A tyrosine on a loop marks one side of the site considered here, on a 3H domain-containing protein from Clostridium. Beside it lie strands bearing nonpolar side chains and a helix carrying an arginine. The binder is a 67-residue helical minibinder.

Target sequence: MRAKGENIIATPDGYSLIEKNNRYRDVIVTKHSNEDLKREMEIIVKYGGIIEDVIISHSVYGEITGSIMVKNLNDLNKFLERYNSNDTIPLSMLTNGIHMHIISSIDKESMELIKKELKDEGFLI

Starting binder: SRQRELEAFLKSPEFRREFPELWRKVERLRRKMHEEGDATFDERIDYFGYRILMKVKGDAYLERKNQ

The predicted pose of the binder on its target:
């Protein structure tokens, strides 16, 4: 019998391992103008990707991570609407630079399609 | 460094006194995100945005104070 401290098998349950292995996860680094943000994120969700995190690194403000979990076009539209119109949150001032996303996809093939199209658009660095 | 100075200020009682409404809002969202686990989609976006706003307002405050 496995002891609790043996989280070496990744979880006590085995099936949690299988669920984690069902999605390929990666970190991508992107750079683009604010007007291109929608197109960048559309590419990811178009292939069934989930945008789990946005990570912004700023010279004064440091690193800021937002767990957004954008899974589809509806989520994306809601995110962009709140992102662009909230006058108490100056997000528009921070998007003209380099940022990172943690994304996940159902398989490696989808992830490669995402990365290829992002690279072809010039967003991937 | 300016980043370290800002981070220290945002954790300080002075920040809480100068920006009480913002401090309370961010603290509520932090609990929903990290302790309660019941943050909605909108609340997750707000937590991200209000943490940025904290840094922006804190930096502006320190800039004025240091003049």
């Amino acid at each position: 019998m496995r002891a609790k401290g043996e989280n070496i098998i990744a979880t006590p349950d085995g099936y949690s391992l299988i669920e984690k292995n069902n999605r390929y996860r990666d970190v991508i680094v992107t750079k683009h103008s604010n007007e291109d943000l929608k197109r960048e994120m559309e590419i990811i969700v178009k292939y069934g990707g989930i945008i789990e995190d946005v990570i912004i690194s700023h010279s004064v403000y440091g690193e800021i991570t937002g767990s957004i979990m954008v899974k589809n076009l509806n989520d994306l539209n809601k995110f962009l609407e709140r992102y662009n119109s909230n006058d108490t949150i100056p997000l528009s001032m921070l998007t003209n630079g380099i940022h990172m996303h943690i994304i996940s996809s159902i398989d490696k093939e989808s992830m490669e399609l995402i990365k290829k199209e992002l690279k072809d658009e010039g967003f991937l660095i | 460094s300016r980043q370290r100075e800002l981070e220290a200020f945002l954790k300080s009682p002075e920040f809480r006194r100068e920006f009480p409404e913002l401090w309370r809002k961010v603290e509520r969202l932090r609990r929903k995100m990290h302790e309660e686990g019941d943050a909605t989609f909108d609340e997750r976006i707000d937590y991200f945005g209000y943490r940025i706003l904290m840094k922006v307002k804190g930096d502006a405050y320190l800039e004025r104070k240091n003049q």

The binder's helix 4 lies across the site, while helix 1 reaches the loop holding the target's Tyr61. Each candidate is built from, and compared with, the best design so far, called the current lead. Replaced residues always belong to the binder, and the residues they contact to the target. All structures and effects come from comparing predicted interfaces, and none is measured.

The first candidate carries Phe48→Glu in helix 4, where the ring rests on the target's Val54, Ile56, Ile64, Thr65 and Gly66. Following this replacement, the complex is predicted to be far less stable. No reliable binding arrangement emerges, probably because a carboxylate is costly to bury against a largely nonpolar patch.

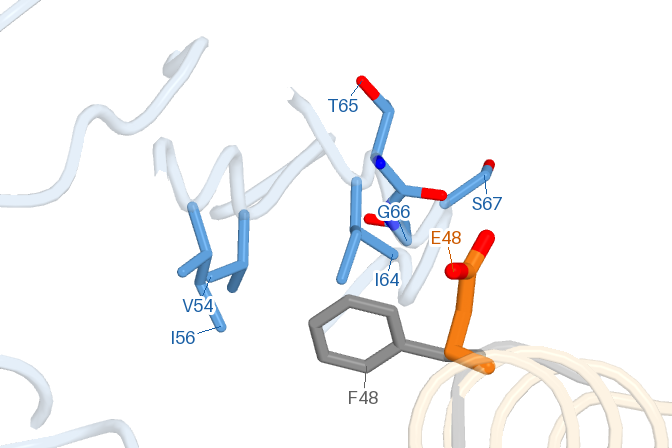
Phe48→Glu is overlaid on the starting pose near Val54, Ile56 and Ile64, with the old side chain gray, the new one orange and target residues blue. Only one of the repeated predictions is pictured each time, with dashes for its possible hydrogen bonds; the discussion ignores those that don't recur across predictions.

The second candidate pairs Asp46→Gly with Lys55→Leu, both in helix 4. Asp46 forms a salt bridge with Arg82, while Lys55 lies against Tyr61 and Ile64 and hydrogen-bonds to the Tyr61 backbone. The pair appears highly detrimental to predicted binding, and the binder's placement becomes uncertain. Neither new side chain can supply the original polar interaction, and either loss could be responsible.

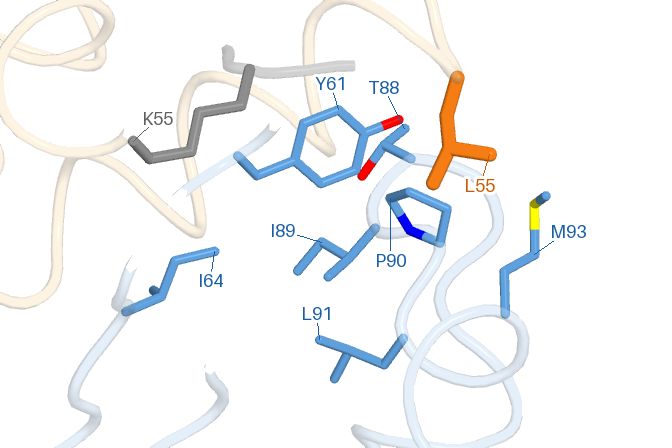
Lys55→Leu is overlaid on the starting pose near the target's Tyr61 and Ile64.

Asp42→Met changes a helix 4 residue that leans on Arg82. After this replacement, the binder likely binds tighter in the model, and the candidate becomes the current lead. Met42 still meets Arg82; elsewhere, the binder's Phe48 gains contact with Leu91 and its Leu53 loses Thr88. A flexible, nonpolar side chain may suit the arginine's hydrocarbon stem better than a short acid does.

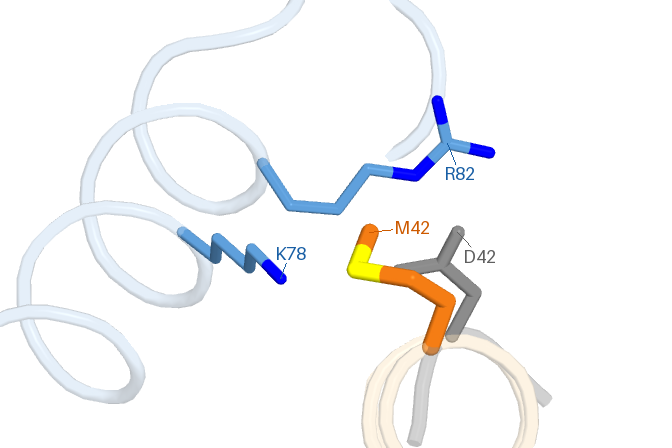
Asp42→Met is shown with the target's Lys78 and Arg82.

Asp46→Leu comes next, with Tyr50→His. The aspartate pairs with Arg82, which the tyrosine, a turn further along helix 4, only grazes. Under these replacements, the interface is expected to become much weaker. The complex cannot be modelled with confidence. Leucine forfeits the salt bridge, although the histidine may also contribute.

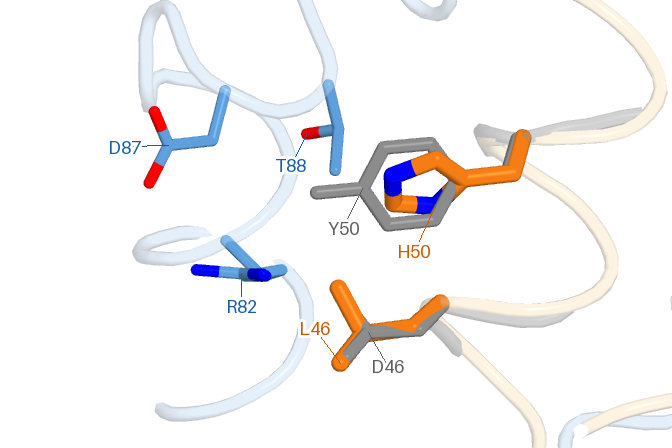
Asp46→Leu and Tyr50→His are overlaid on the lead's pose near the target's Arg82, Asp87 and Thr88.

Tyr50→Ala and Leu53→Lys alter peripheral helix 4 residues, the first brushing Arg82 and the second Asp87 and Pro90. Following both, the computed complex is much less stable and has no dependable geometry. Such marginal contacts do not explain so large an effect.

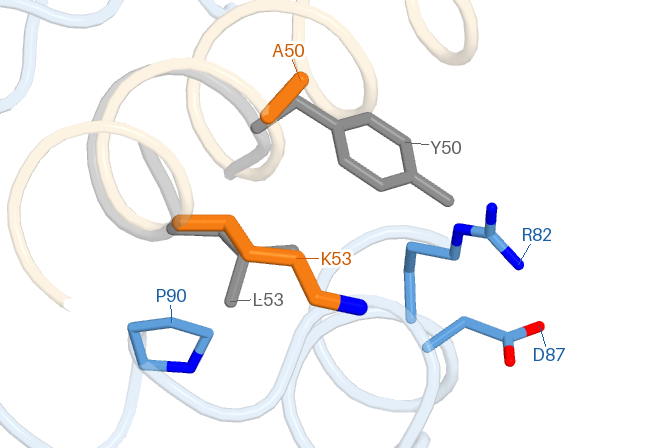
Tyr50→Ala and Leu53→Lys are overlaid on the lead's pose near the target's Arg82, Asp87 and Pro90.

Lys55→Phe replaces the lysine that touches Ile64 and Tyr61 and bonds to the latter's backbone. It appears strongly detrimental to modelled binding. Phe55 keeps both neighbours, and the binder's Gln3 gains contact with Tyr61, but the hydrogen bond disappears. Packing alone seems not to compensate, and the ring may also be too bulky.

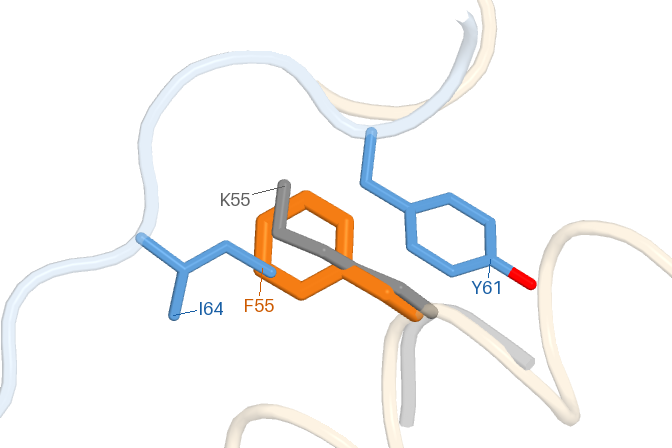
Lys55→Phe is shown with the target's Tyr61 and Ile64.

Ile52→Tyr is combined with Val56→Ile in helix 4, where Ile52 sits against Ile64 and Pro90, and Val56 against Tyr61 and Pro90. After these replacements, the binder is predicted to bind far more loosely, and its position is unresolved. Both side chains grow, so crowding is plausible, though it cannot be assigned to either.

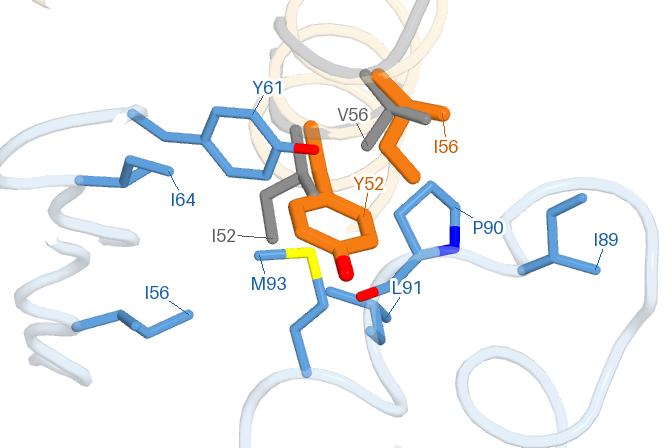
Ile52→Tyr and Val56→Ile are overlaid on the lead's pose near the target's Tyr61, Ile64 and Pro90.

Tyr50→Ala now appears alone, removing the ring that skims Arg82. Under this replacement, the modelled interface becomes much weaker, with no trustworthy fit. This change could therefore account for the earlier result with Leu53→Lys. Target contacts offer little explanation; the tyrosine may instead support the binder's own fold.

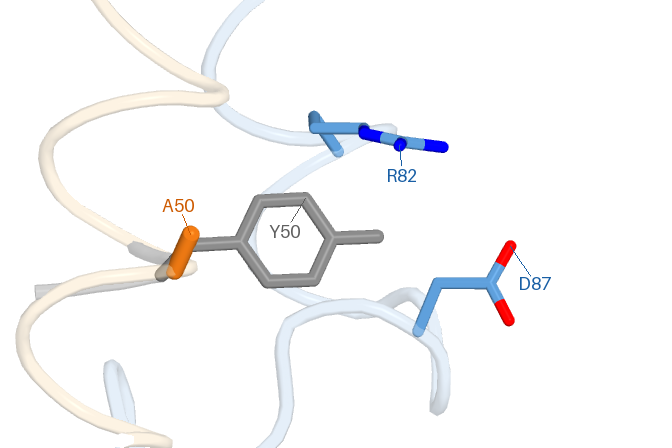
Tyr50→Ala is overlaid on the lead's pose near the target's Arg82 and Asp87.

Gln3→Arg, in helix 1, accompanies Lys55→Val. Gln3 touches Val60 and Gly62, while Lys55 contacts Tyr61 and Ile64 and provides the backbone hydrogen bond. Following these replacements, the complex is predicted to be more stable, and both join the current lead. Arg3 now lies against Tyr61 and bonds to its backbone, and Val55 nestles among His58, Tyr61 and Ile64. The binder's Arg2 and Leu6 gain Val60 and its Glu7 gains Tyr61, whereas its Val56 and Asp59 lose Tyr61 and its Ile45 loses Ile68. Arginine may take over the bond that phenylalanine could not supply, freeing position 55 for a compact nonpolar residue, but neither replacement is tested alone.

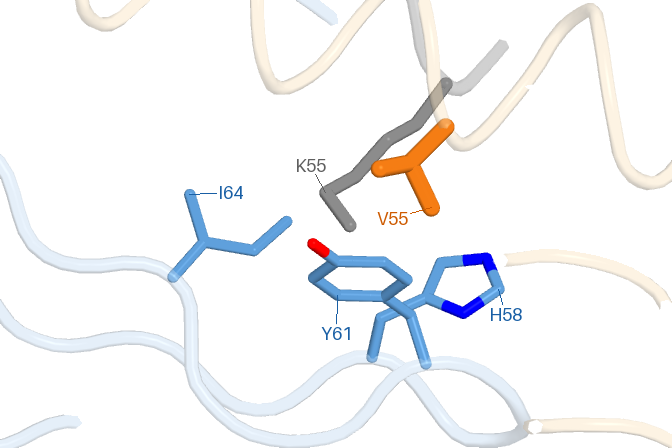
Lys55→Val is shown with the target's His58, Tyr61 and Ile64.

Asp46→Trp and Phe48→Asn together replace the partner of Arg82 and the ring covering Val54, Ile64, Thr65 and Gly66. They appear severely detrimental to computed binding, leaving no convincing arrangement. Losing either the charge pair or the nonpolar packing might suffice.

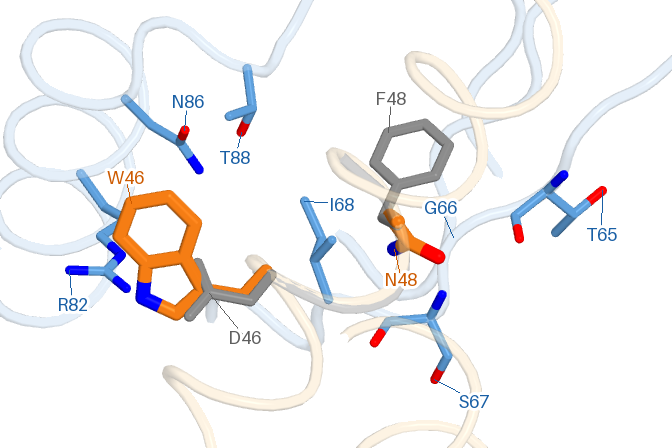
Asp46→Trp and Phe48→Asn are overlaid on the lead's pose near the target's Thr65, Gly66 and Arg82.

Leu6→Ala shortens a helix 1 residue touching Val60 and Tyr61, while Val56→Thr adds a hydroxyl at the fringe of His58. After both, the binder likely binds more loosely in the prediction. Ala6 keeps only Tyr61, and Thr56 makes no lasting target contact. The binder's Asp59 loses His58, although its Arg44 gains a hydrogen bond to the Ser67 backbone. Thinner coverage of the target's loop may explain the decline.

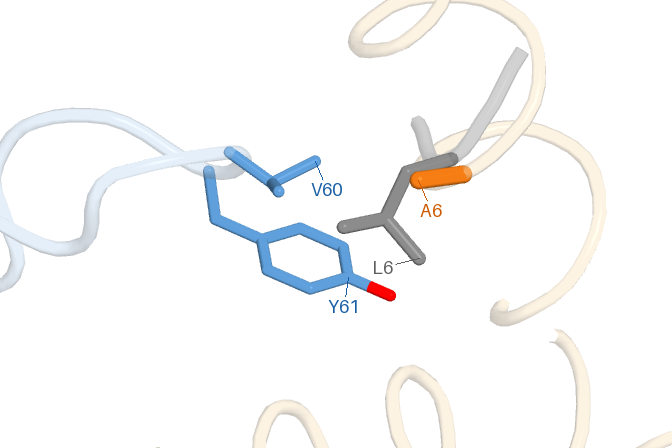
Leu6→Ala is shown with the target's Val60 and Tyr61.

Leu6→Ile and Met42→Asn change the residues resting on Val60 and Tyr61 and on Arg82, respectively. Under this pair, the interface is expected to become far weaker, and the binder finds no assured position. Isoleucine's branching near the backbone may fit poorly, or asparagine may forfeit the methionine's nonpolar contact.

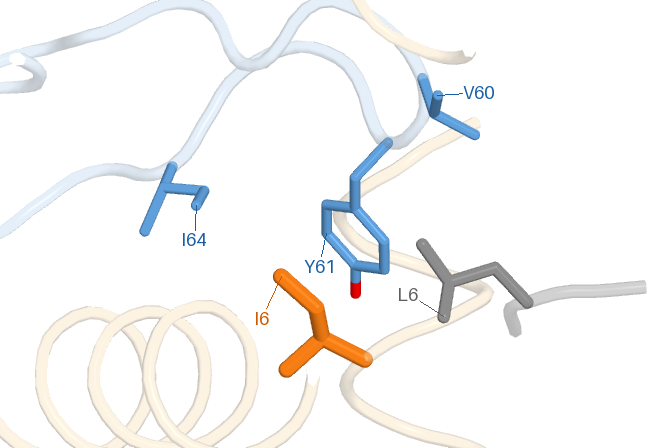
Leu6→Ile is overlaid on the lead's pose near the target's Val60, Tyr61 and Ile64.

Phe48→Asn is then made alone, at the ring lying over Val54, Ile64, Thr65 and Gly66. Following it, the modelled complex is far less stable and its geometry unreliable. Since a neutral amide fares as poorly as glutamate, the lost nonpolar surface seems to matter even without an added charge.

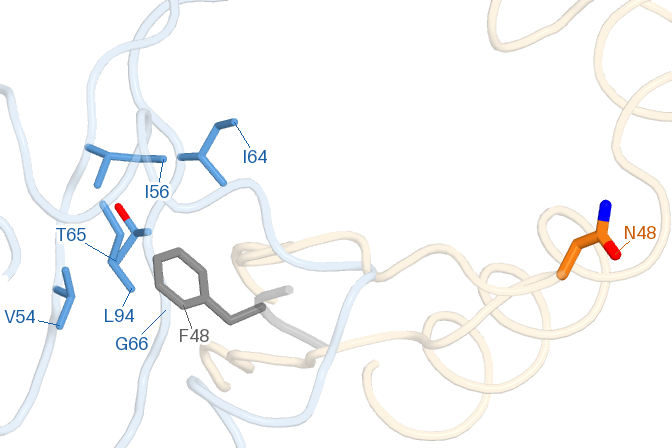
Phe48→Asn is overlaid on the lead's pose near the target's Val54, Ile56 and Ile64.

Asp46→Gln exchanges the acid paired with Arg82 for a longer, neutral amide. It appears highly detrimental to predicted binding, and no credible complex results. This isolated change suggests that polarity cannot substitute for the salt bridge, in keeping with the candidates containing glycine, leucine or tryptophan here.

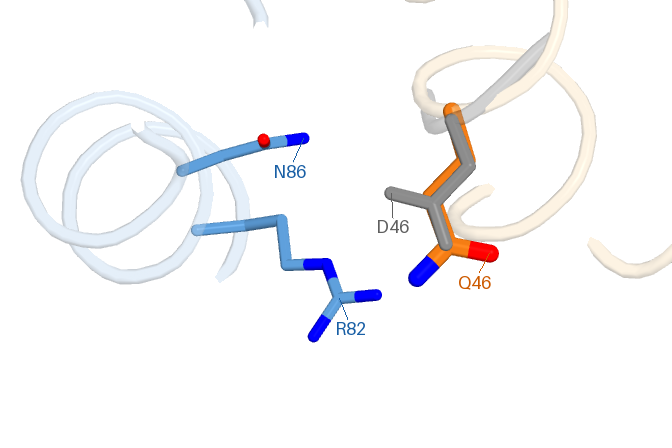
Asp46→Gln is overlaid on the lead's pose near the target's Arg82 and Asn86.

Phe48→Lys replaces the same ring over Val54 and Ile64, alongside Leu53→Arg at a position now lacking steady target contact. After these replacements, the binder is expected to bind much more loosely, with no settled placement. Lysine probably suits the nonpolar patch no better than the other polar residues, while the arginine's part is unknown.

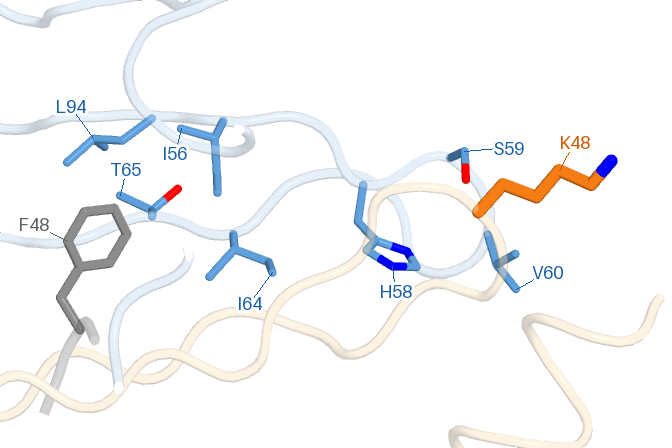
Phe48→Lys is overlaid on the lead's pose near the target's Ile56, Ile64 and Leu94.

Glu7→Ile changes a helix 1 residue against Tyr61, and Gly49→Leu adds a side chain where helix 4 scarcely reaches Thr88. Under these replacements, the predicted interface becomes stronger, and both are kept. Ile7 retains Tyr61, Leu49 reaches Arg82 and Ile89, and the binder's Ile45 regains Ile68. Leucine may fill a gap and isoleucine may better match the aromatic ring, but their contributions cannot be separated.

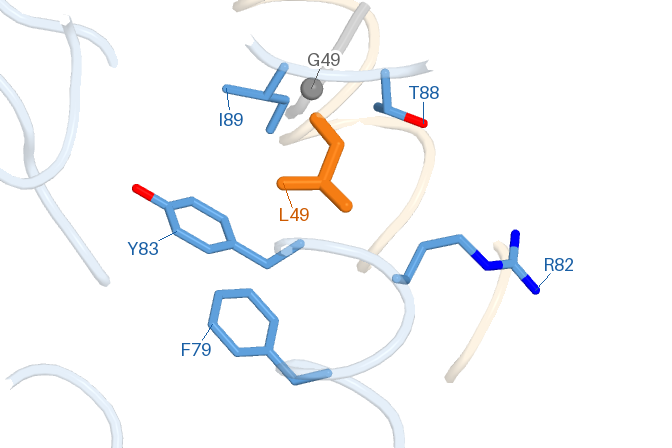
Gly49→Leu is shown with the target's Phe79, Arg82, Tyr83 and Ile89.

This candidate is the best overall, combining Gln3→Arg, Glu7→Ile, Asp42→Met, Gly49→Leu and Lys55→Val. Its interface is modelled with confidence, and it is predicted to bind far better than the starting design.

Final binder: SRRRELIAFLKSPEFRREFPELWRKVERLRRKMHEEGDATFMERIDYFLYRILMVVKGDAYLERKNQ

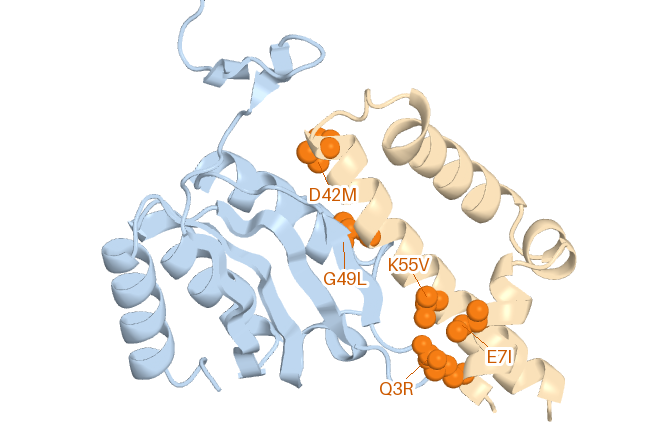
The final complex shows the target in pale blue and the binder in pale orange, with changed side chains as orange spheres.

For this target, the predictions favor a binder that keeps Phe48 over the nonpolar strands and Asp46 paired with the target's Arg82. Around that arginine they favor nonpolar side chains, Met42 and, on paired evidence, Leu49. At the target's Tyr61 loop they favor a hydrogen bond to the backbone, supplied here by the binder's Arg3, with Leu6, Ile7 and Val55 packing nearby. The binder's Tyr50 is worth retaining despite its slight contact. They disfavor polar or charged residues at binder position 48, a neutral residue at 46, phenylalanine at 55, and enlarging positions 52 and 56 together.